Client: The target is a UspA domain-containing protein from the Terrabacteria group: MERTARHILVATDLSPSTGPLFAVASSLVRPGAEVIGLHVYTPEDYVAVQRETGMPIDQYLANIRAEMRFQADQAGIPPASIRFEIVEGWSVPEQILSAATRFGAALIVMATHGRTGLRRALMGSVAEEVLRRAGTPVLIAPTAALDALRTREGVHAA

The starting minibinder is: MSLEELFEEWDELAEEKSGGYLFPLVIKKEYLEEVKEVLEELAKEYKDLEYFIFRTVQEDQAVIYLAMDDFEEFLEALKKVIDVIEELEE

Computed backbone of the complex, before any changes:
């Protein structure tokens, strides 16, 4: 971070379809740099979970970290080569852009769409806003490409 | 073409190229000539490499669509492109 390491930022909404993003980032990252898994949640995201389940914030954050670690493990990334960042903010694209600057990312890796096809246009606006404002290269993974990677790697729902 | 329309087109192309790997890379337009030189050299090394370059309504951006049949070769080619871009930003 304080060196000129060329980290790669993987922005994920935690959907299972984003697991292959970690594999792509791991293959691209240079020696001496890290893959940084980033999840942005809004205050409303946590409030909704807290209201439904009573889950304390520490457990909420631990669950997010565990999901990112699970996806990274499935991608074969050594634990020493990846770091996870969880950020709270009202604007998902703002937090992705801010994180890329703060962590010195040389590349942002993200999907074009979020959790479901129903929200394709809405989640596309996060990717669109990042692309309009990023000063860092952005690798975009279309949904079909991510699905093809999951199939070729033999990952199927039971 | 808007970025949203481009994303939808990319999704459709990725479905058509189901035997290949397809990740668009968005870069600053000013890097395009050096990146094209790298892609032309990669096309000599990897005979199944196809690439396309798109312009968006964002005048300062270019989009590189890179397709290859082998995942590890695809990542190798992509890494070489990223390396050139990073050198240009220095």
């Amino acid at each position: 971070m304080e060196r000129t390491a060329r980290h790669i930022l993987v922005a994920t909404d935690l959907s299972p379809s984003t697991g292959p993003l970690f594999a792509v980032a791991s293959s691209l990252v240079r020696p001496g740099a890290e893959v940084i898994g980033l999840h942005v949640y809004t205050p409303e995201d946590y409030v909704a979970v807290q209201r439904e389940t009573g889950m304390p914030i520490d457990q909420y954050l631990a669950n997010i970290r565990a999901e990112m670690r699970f996806q990274a493990d499935q991608a074969g990334i050594p634990p020493a080569s990846i770091r996870f960042e969880i950020v709270e903010g009202w604007s998902v694209p703002e937090q992705i852009l801010s994180a890329a600057t703060r962590f010195g990312a040389a590349l942002i890796v993200m999907a074009t769409h979020g959790r479901t096809g129903l929200r394709r246009a809405l989640m596309g606006s996060v990717a669109e806003e990042v692309l309009r404002r990023a000063g860092t290269p952005v690798l975009i993974a279309p949904t079909a490409a991510l699905d093809a990677l999951r199939t070729r790697e033999g990952v199927h729902a039971a | 073409m808007s970025l949203e329309e481009l994303f939808e087109e990319w999704d459709e192309l990725a479905e058509e190229k189901s035997g290949g790997y397809l990740f668009p890379l968005v870069i600053k337009k000013e890097y395009l000539e050096e990146v094209k030189e790298v892609l032309e050299e990669l096309a000599k090394e990897y005979k199944d490499l196809e690439y396309f370059i798109f312009r968006t309504v964002q005048e300062d951006q270019a989009v590189i669509y890179l397709a290859m049949d082998d995942f590890e070769e695809f990542l190798e080619a992509l890494k070489k492109v990223i390396d050139v871009i990073e050198e240009l930003e220095e």

Consultant: Every structure and outcome here is a prediction, and none rests on a binding measurement.

Client: What does Q61K do in the first trial?

Consultant: Computed binding goes up sharply. The binder's strand residue Q61 hydrogen-bonds to the backbone of target L131, whereas K61 reaches the backbone of target R132 and A134. Lysine's positive tip probably suits the carbonyls exposed where this target helix ends. Q61K enters the baseline.

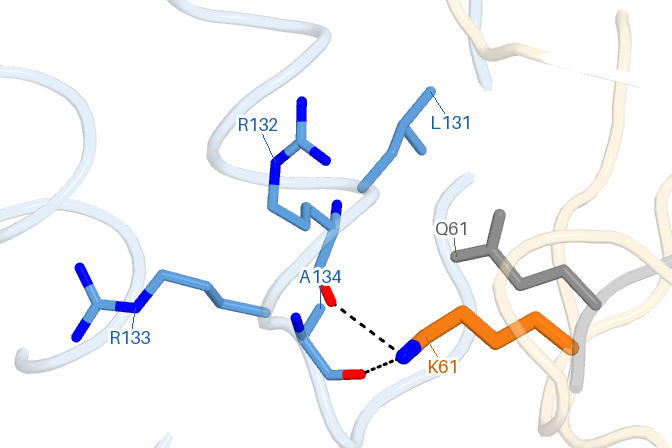
Q61K near target L131, R132 and A134, with the old side chain gray, the new one orange and target residues blue. Dashes in these pictures mark polar contacts in a single prediction; only those that persist from model to model count as bonds in the text.

Client: What about F7K+P24M+K61L?

Consultant: The trio is predicted to be very harmful, with no reliable pose. In the baseline, binder F7 lies against target E128 and L131, and binder P24 pairs with the backbone of target I140. Losing the aromatic ring or K61's hydrogen bonds could be costly, but no single mutation can be blamed.

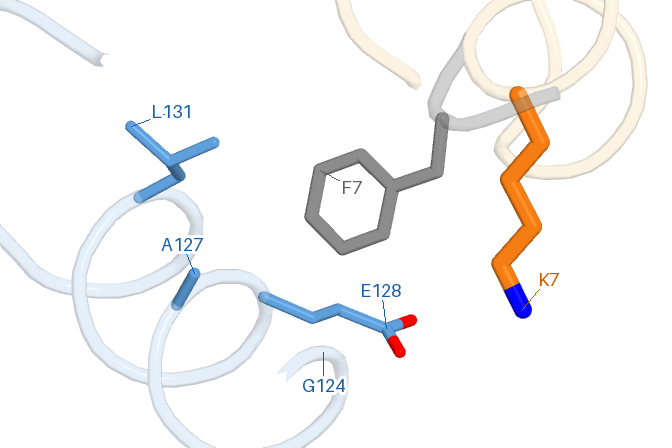
F7K overlaid on the earlier pose, near target A127, E128 and L131.

Client: And F7Y+L75H?

Consultant: Computed binding goes down. Binder Y7 keeps target L131, touches R120 and G124, and hydrogen-bonds to E128's backbone. On the binder's third helix, H75 keeps leucine's contact with target S27 and adds a hydrogen bond. Perhaps these bonds do not repay the cost of shielding polar groups from water.

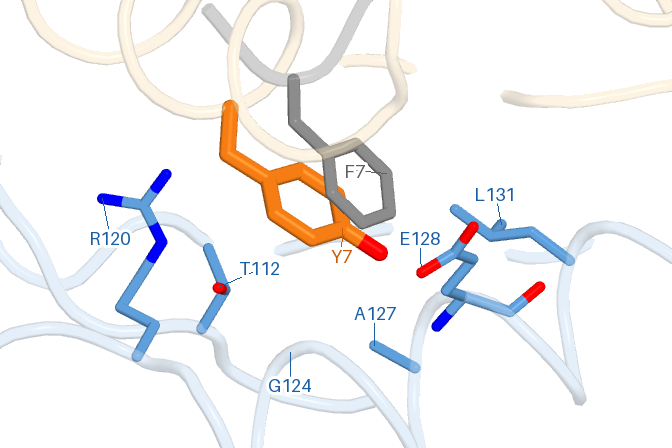
F7Y near target R120, G124, E128 and L131.

Client: How does K61E+L75K fare?

Consultant: It is predicted to be strongly harmful, and the placement becomes uncertain. Glutamate cannot donate K61's hydrogen bonds to the target backbone, while K75 puts a charge where leucine meets target S27. Either could be responsible.

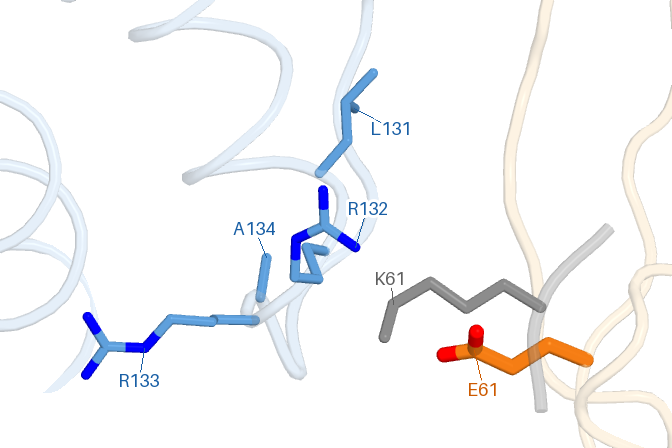
K61E overlaid on the earlier pose, near target R132 and A134.

Client: What happens with L25K+E72K+L75H?

Consultant: Computed binding goes down steeply, leaving no dependable pose. Binder E72 has no stable target contact to lose, but the strand residue L25 rests on target L139. A charge at that hydrophobic site is a plausible cause, though H75, beside target S27, may contribute.

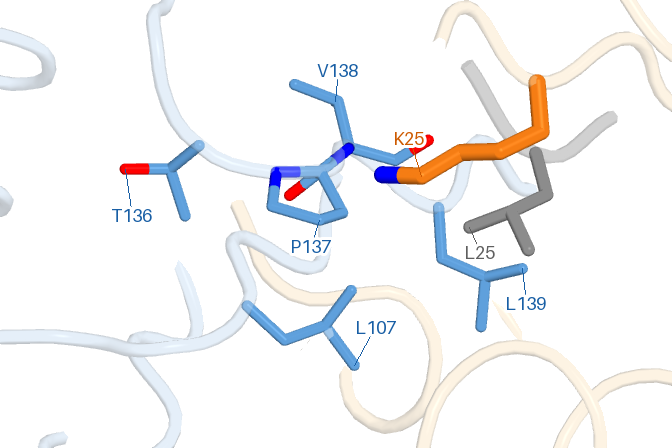
L25K overlaid on the earlier pose, near target V138 and L139.

Client: And L22V+E72D?

Consultant: This pair is predicted to be harmless, with no clear gain. Binder loop position 22 only grazes target P142 and A145 with either side chain. Binder D72 forms a new salt bridge with target R152, to little apparent effect. The baseline stays.

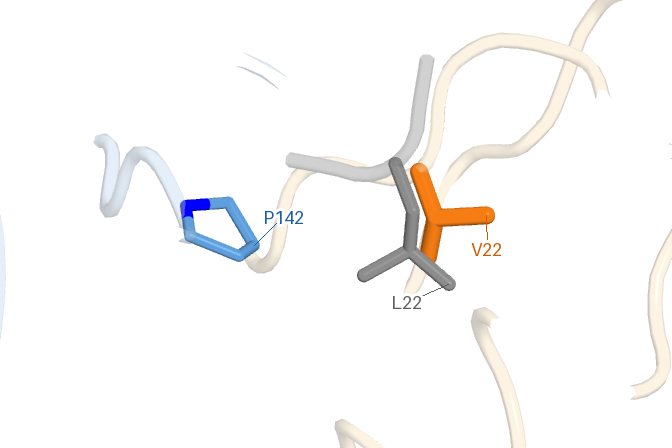
L22V near target P142.

Client: What does E4R+E59Y+E87D do?

Consultant: Computed binding goes up. On the binder's first helix, E4 sits near the like charge of target E128; R4 makes a salt bridge there and hydrogen-bonds to target M123's backbone. Binder positions 59 and 87 previously lack lasting contacts, but Y59 now leans on target R132 and D87 pairs with target R3. Relieving repulsion probably helps, although the credit cannot be divided. All three join the baseline.

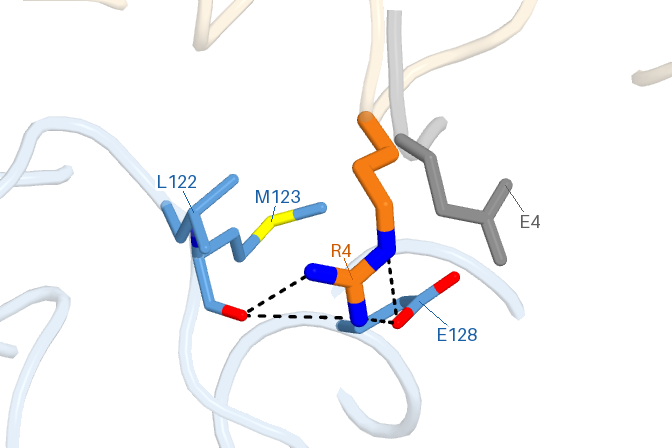
E4R near target M123 and E128.

Client: How about L3I+E73D?

Consultant: The predicted effect is very harmful. Binder I3 keeps leucine's contact with target L131 and adds R132, while position 73 stays unengaged. Elsewhere, binder Y21, K61 and M68 lose packing against target A148, R132 and L149, respectively. Both new residues favor helices less, which may matter, but the contacts hardly explain so large a drop.

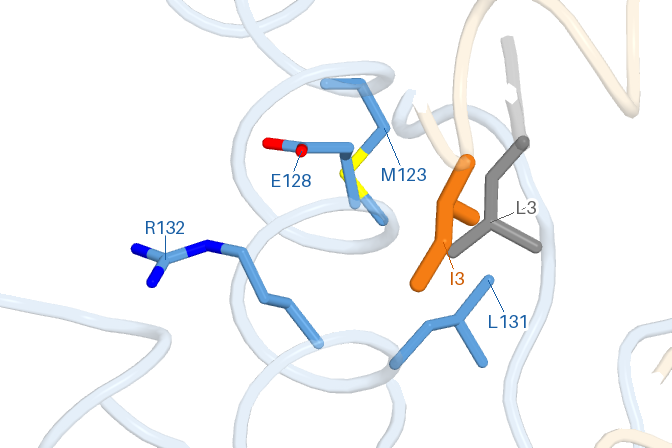
L3I near target L131 and R132.

Client: And W10N+G20H?

Consultant: Computed binding goes down. W10, on the binder's first helix, covers target P142, which the small, polar N10 only brushes. Binder position 20 has no regular target contact either way. Lost ring packing is a likely factor, though the loop mutation could also matter.

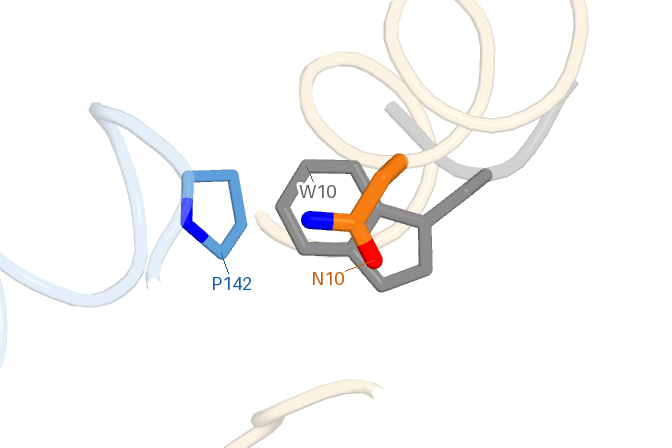
W10N near target P142.

Client: What does I85V do alone?

Consultant: It is predicted to be strongly harmful. Both side chains reach from the binder's third helix to target P137. Valine, one carbon smaller, may fill the space less well, but the contacts leave the size of the loss unexplained.

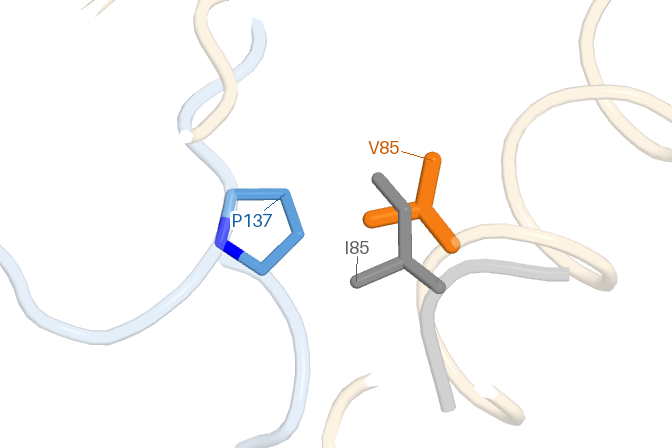
I85V near target P137.

Client: What about D69H?

Consultant: Computed binding goes down. The binder's loop residue D69 is just within reach of target R152, and H69 holds no target contact. A negative charge may be useful near that arginine even without a salt bridge.

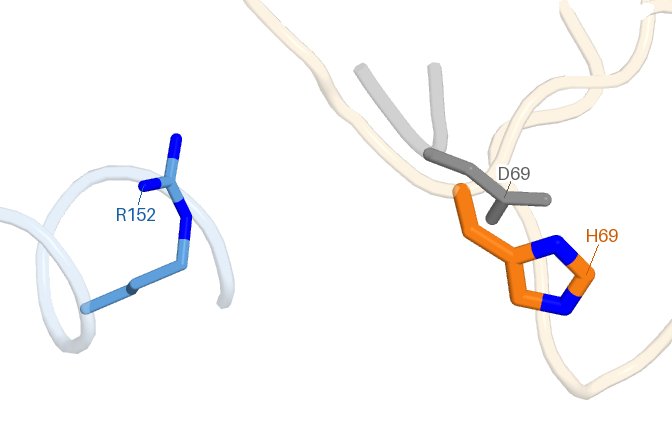
D69H near target R152.

Client: How does W10F fare?

Consultant: It is predicted to be harmful. Binder F10 loses tryptophan's contact with target P142. Taken with the asparagine variant, this suggests the position needs tryptophan's reach, and that a smaller aromatic ring falls short.

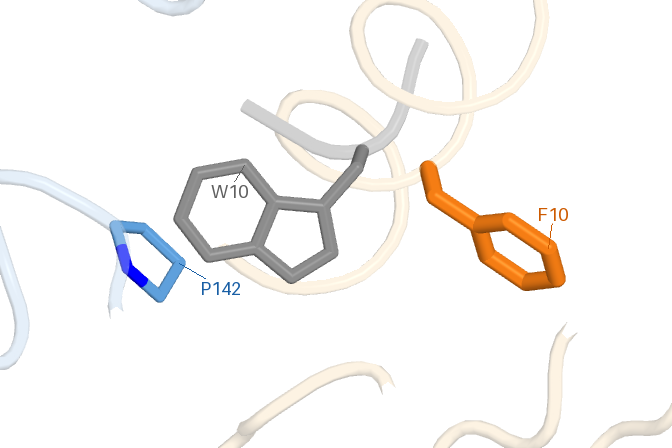
W10F near target P142.

Client: And G20N+F23Q+Y59A?

Consultant: Computed binding goes down sharply, and no trustworthy pose emerges. Binder F23 normally nestles among target A141, A145 and L149, a hydrophobic patch ill suited to glutamine. Alanine also removes the binder ring that meets target R132, and the loop loses its glycine, so the cause remains open.

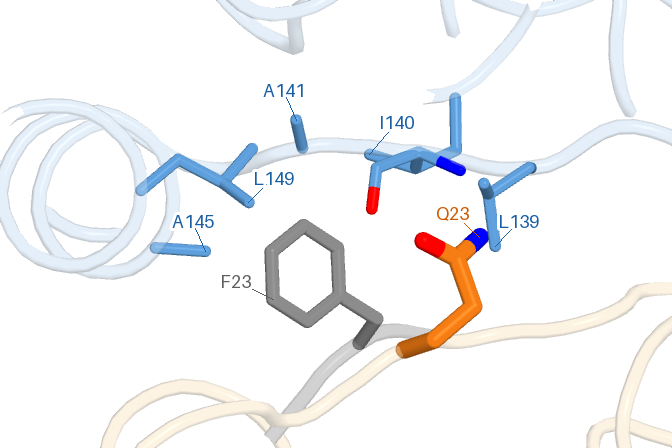
F23Q overlaid on the earlier pose, near target A141, A145 and L149.

Client: What happens with G20A?

Consultant: The mutation is predicted to be harmful. Neither residue holds a target contact, so the effect is presumably indirect. Glycine may allow a bend in the binder's loop that larger residues resist, consistent with the setbacks in the histidine and asparagine variants.

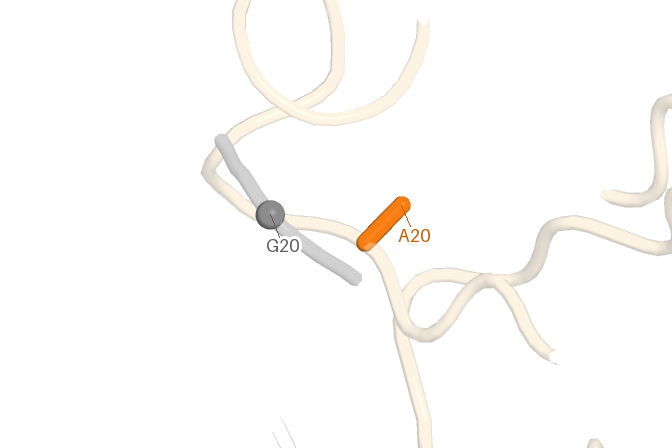
G20A with the old binder overlaid on the new pose, and no target residue near enough to draw.

Client: And P24M+E86I?

Consultant: Together they are predicted to be helpful. Binder M24 keeps the backbone hydrogen bond with target I140 but gives up proline's packing on I140 and P142, while binder W10 gains contact with I140. Binder I86 trades glutamate's salt bridges with target R6 and R30 for packing against R30 and A106. Nonpolar contact may suit that spot, though neither mutation is isolated. Both enter the baseline.

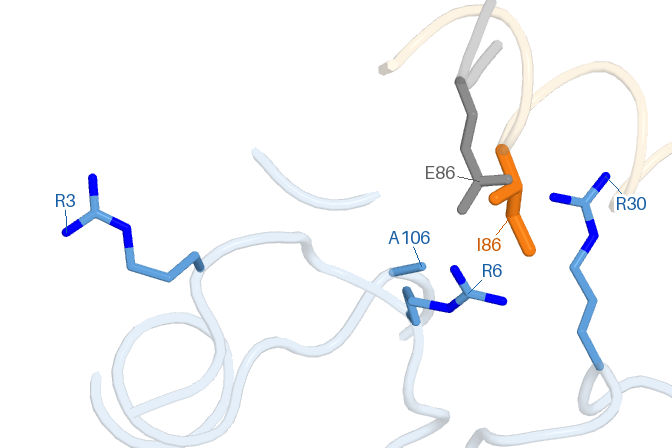
E86I near target R6, R30 and A106.

Client: Which design is best overall?

Consultant: The one carrying E4R+P24M+E59Y+Q61K+E86I+E87D. Its computed binding is far above the start, and its interface is confidently modelled.

Its sequence is: MSLRELFEEWDELAEEKSGGYLFMLVIKKEYLEEVKEVLEELAKEYKDLEYFIFRTVQYDKAVIYLAMDDFEEFLEALKKVIDVIIDLEE

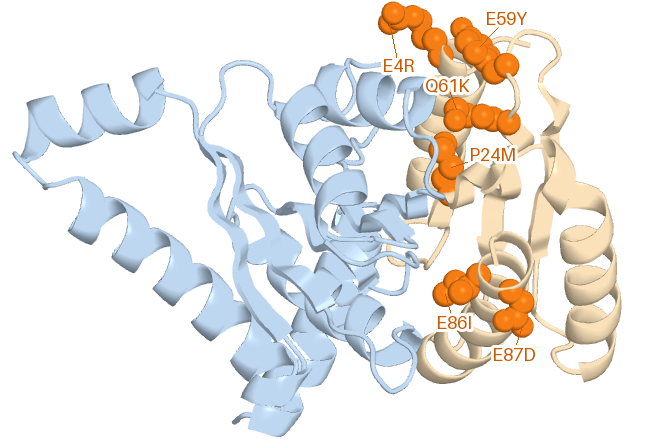
The final complex, with the target pale blue, the binder pale orange and side chains that differ from the start as orange spheres.

Client: What does this target want from a binder?

Consultant: The predictions favor a strand whose positions 24 and 26 pair with the backbone of target I140 and V138, flanked by hydrophobic packing. Binder F23 and L25 cover target L139, binder L3 and F7 meet target L131, and the large W10 reaches target P142. On the third helix, binder L75, L78, I82, I85 and I86 provide nonpolar contact with a surface including target V24, L28, A106, L107 and P137.

Around that core, they favor lysine at binder position 61 for the target backbone near A134, the clearest single gain. The best design also sets arginine against target E128, tyrosine against R132, and acidic residues against R30 and R120.

They argue against shrinking binder W10 or I85 and replacing G20 or D69. On the weaker evidence of combined mutations, they also disfavor L3I+E73D and polar or charged replacements at binder positions 7, 23, 25 and 75, even where a new hydrogen bond forms.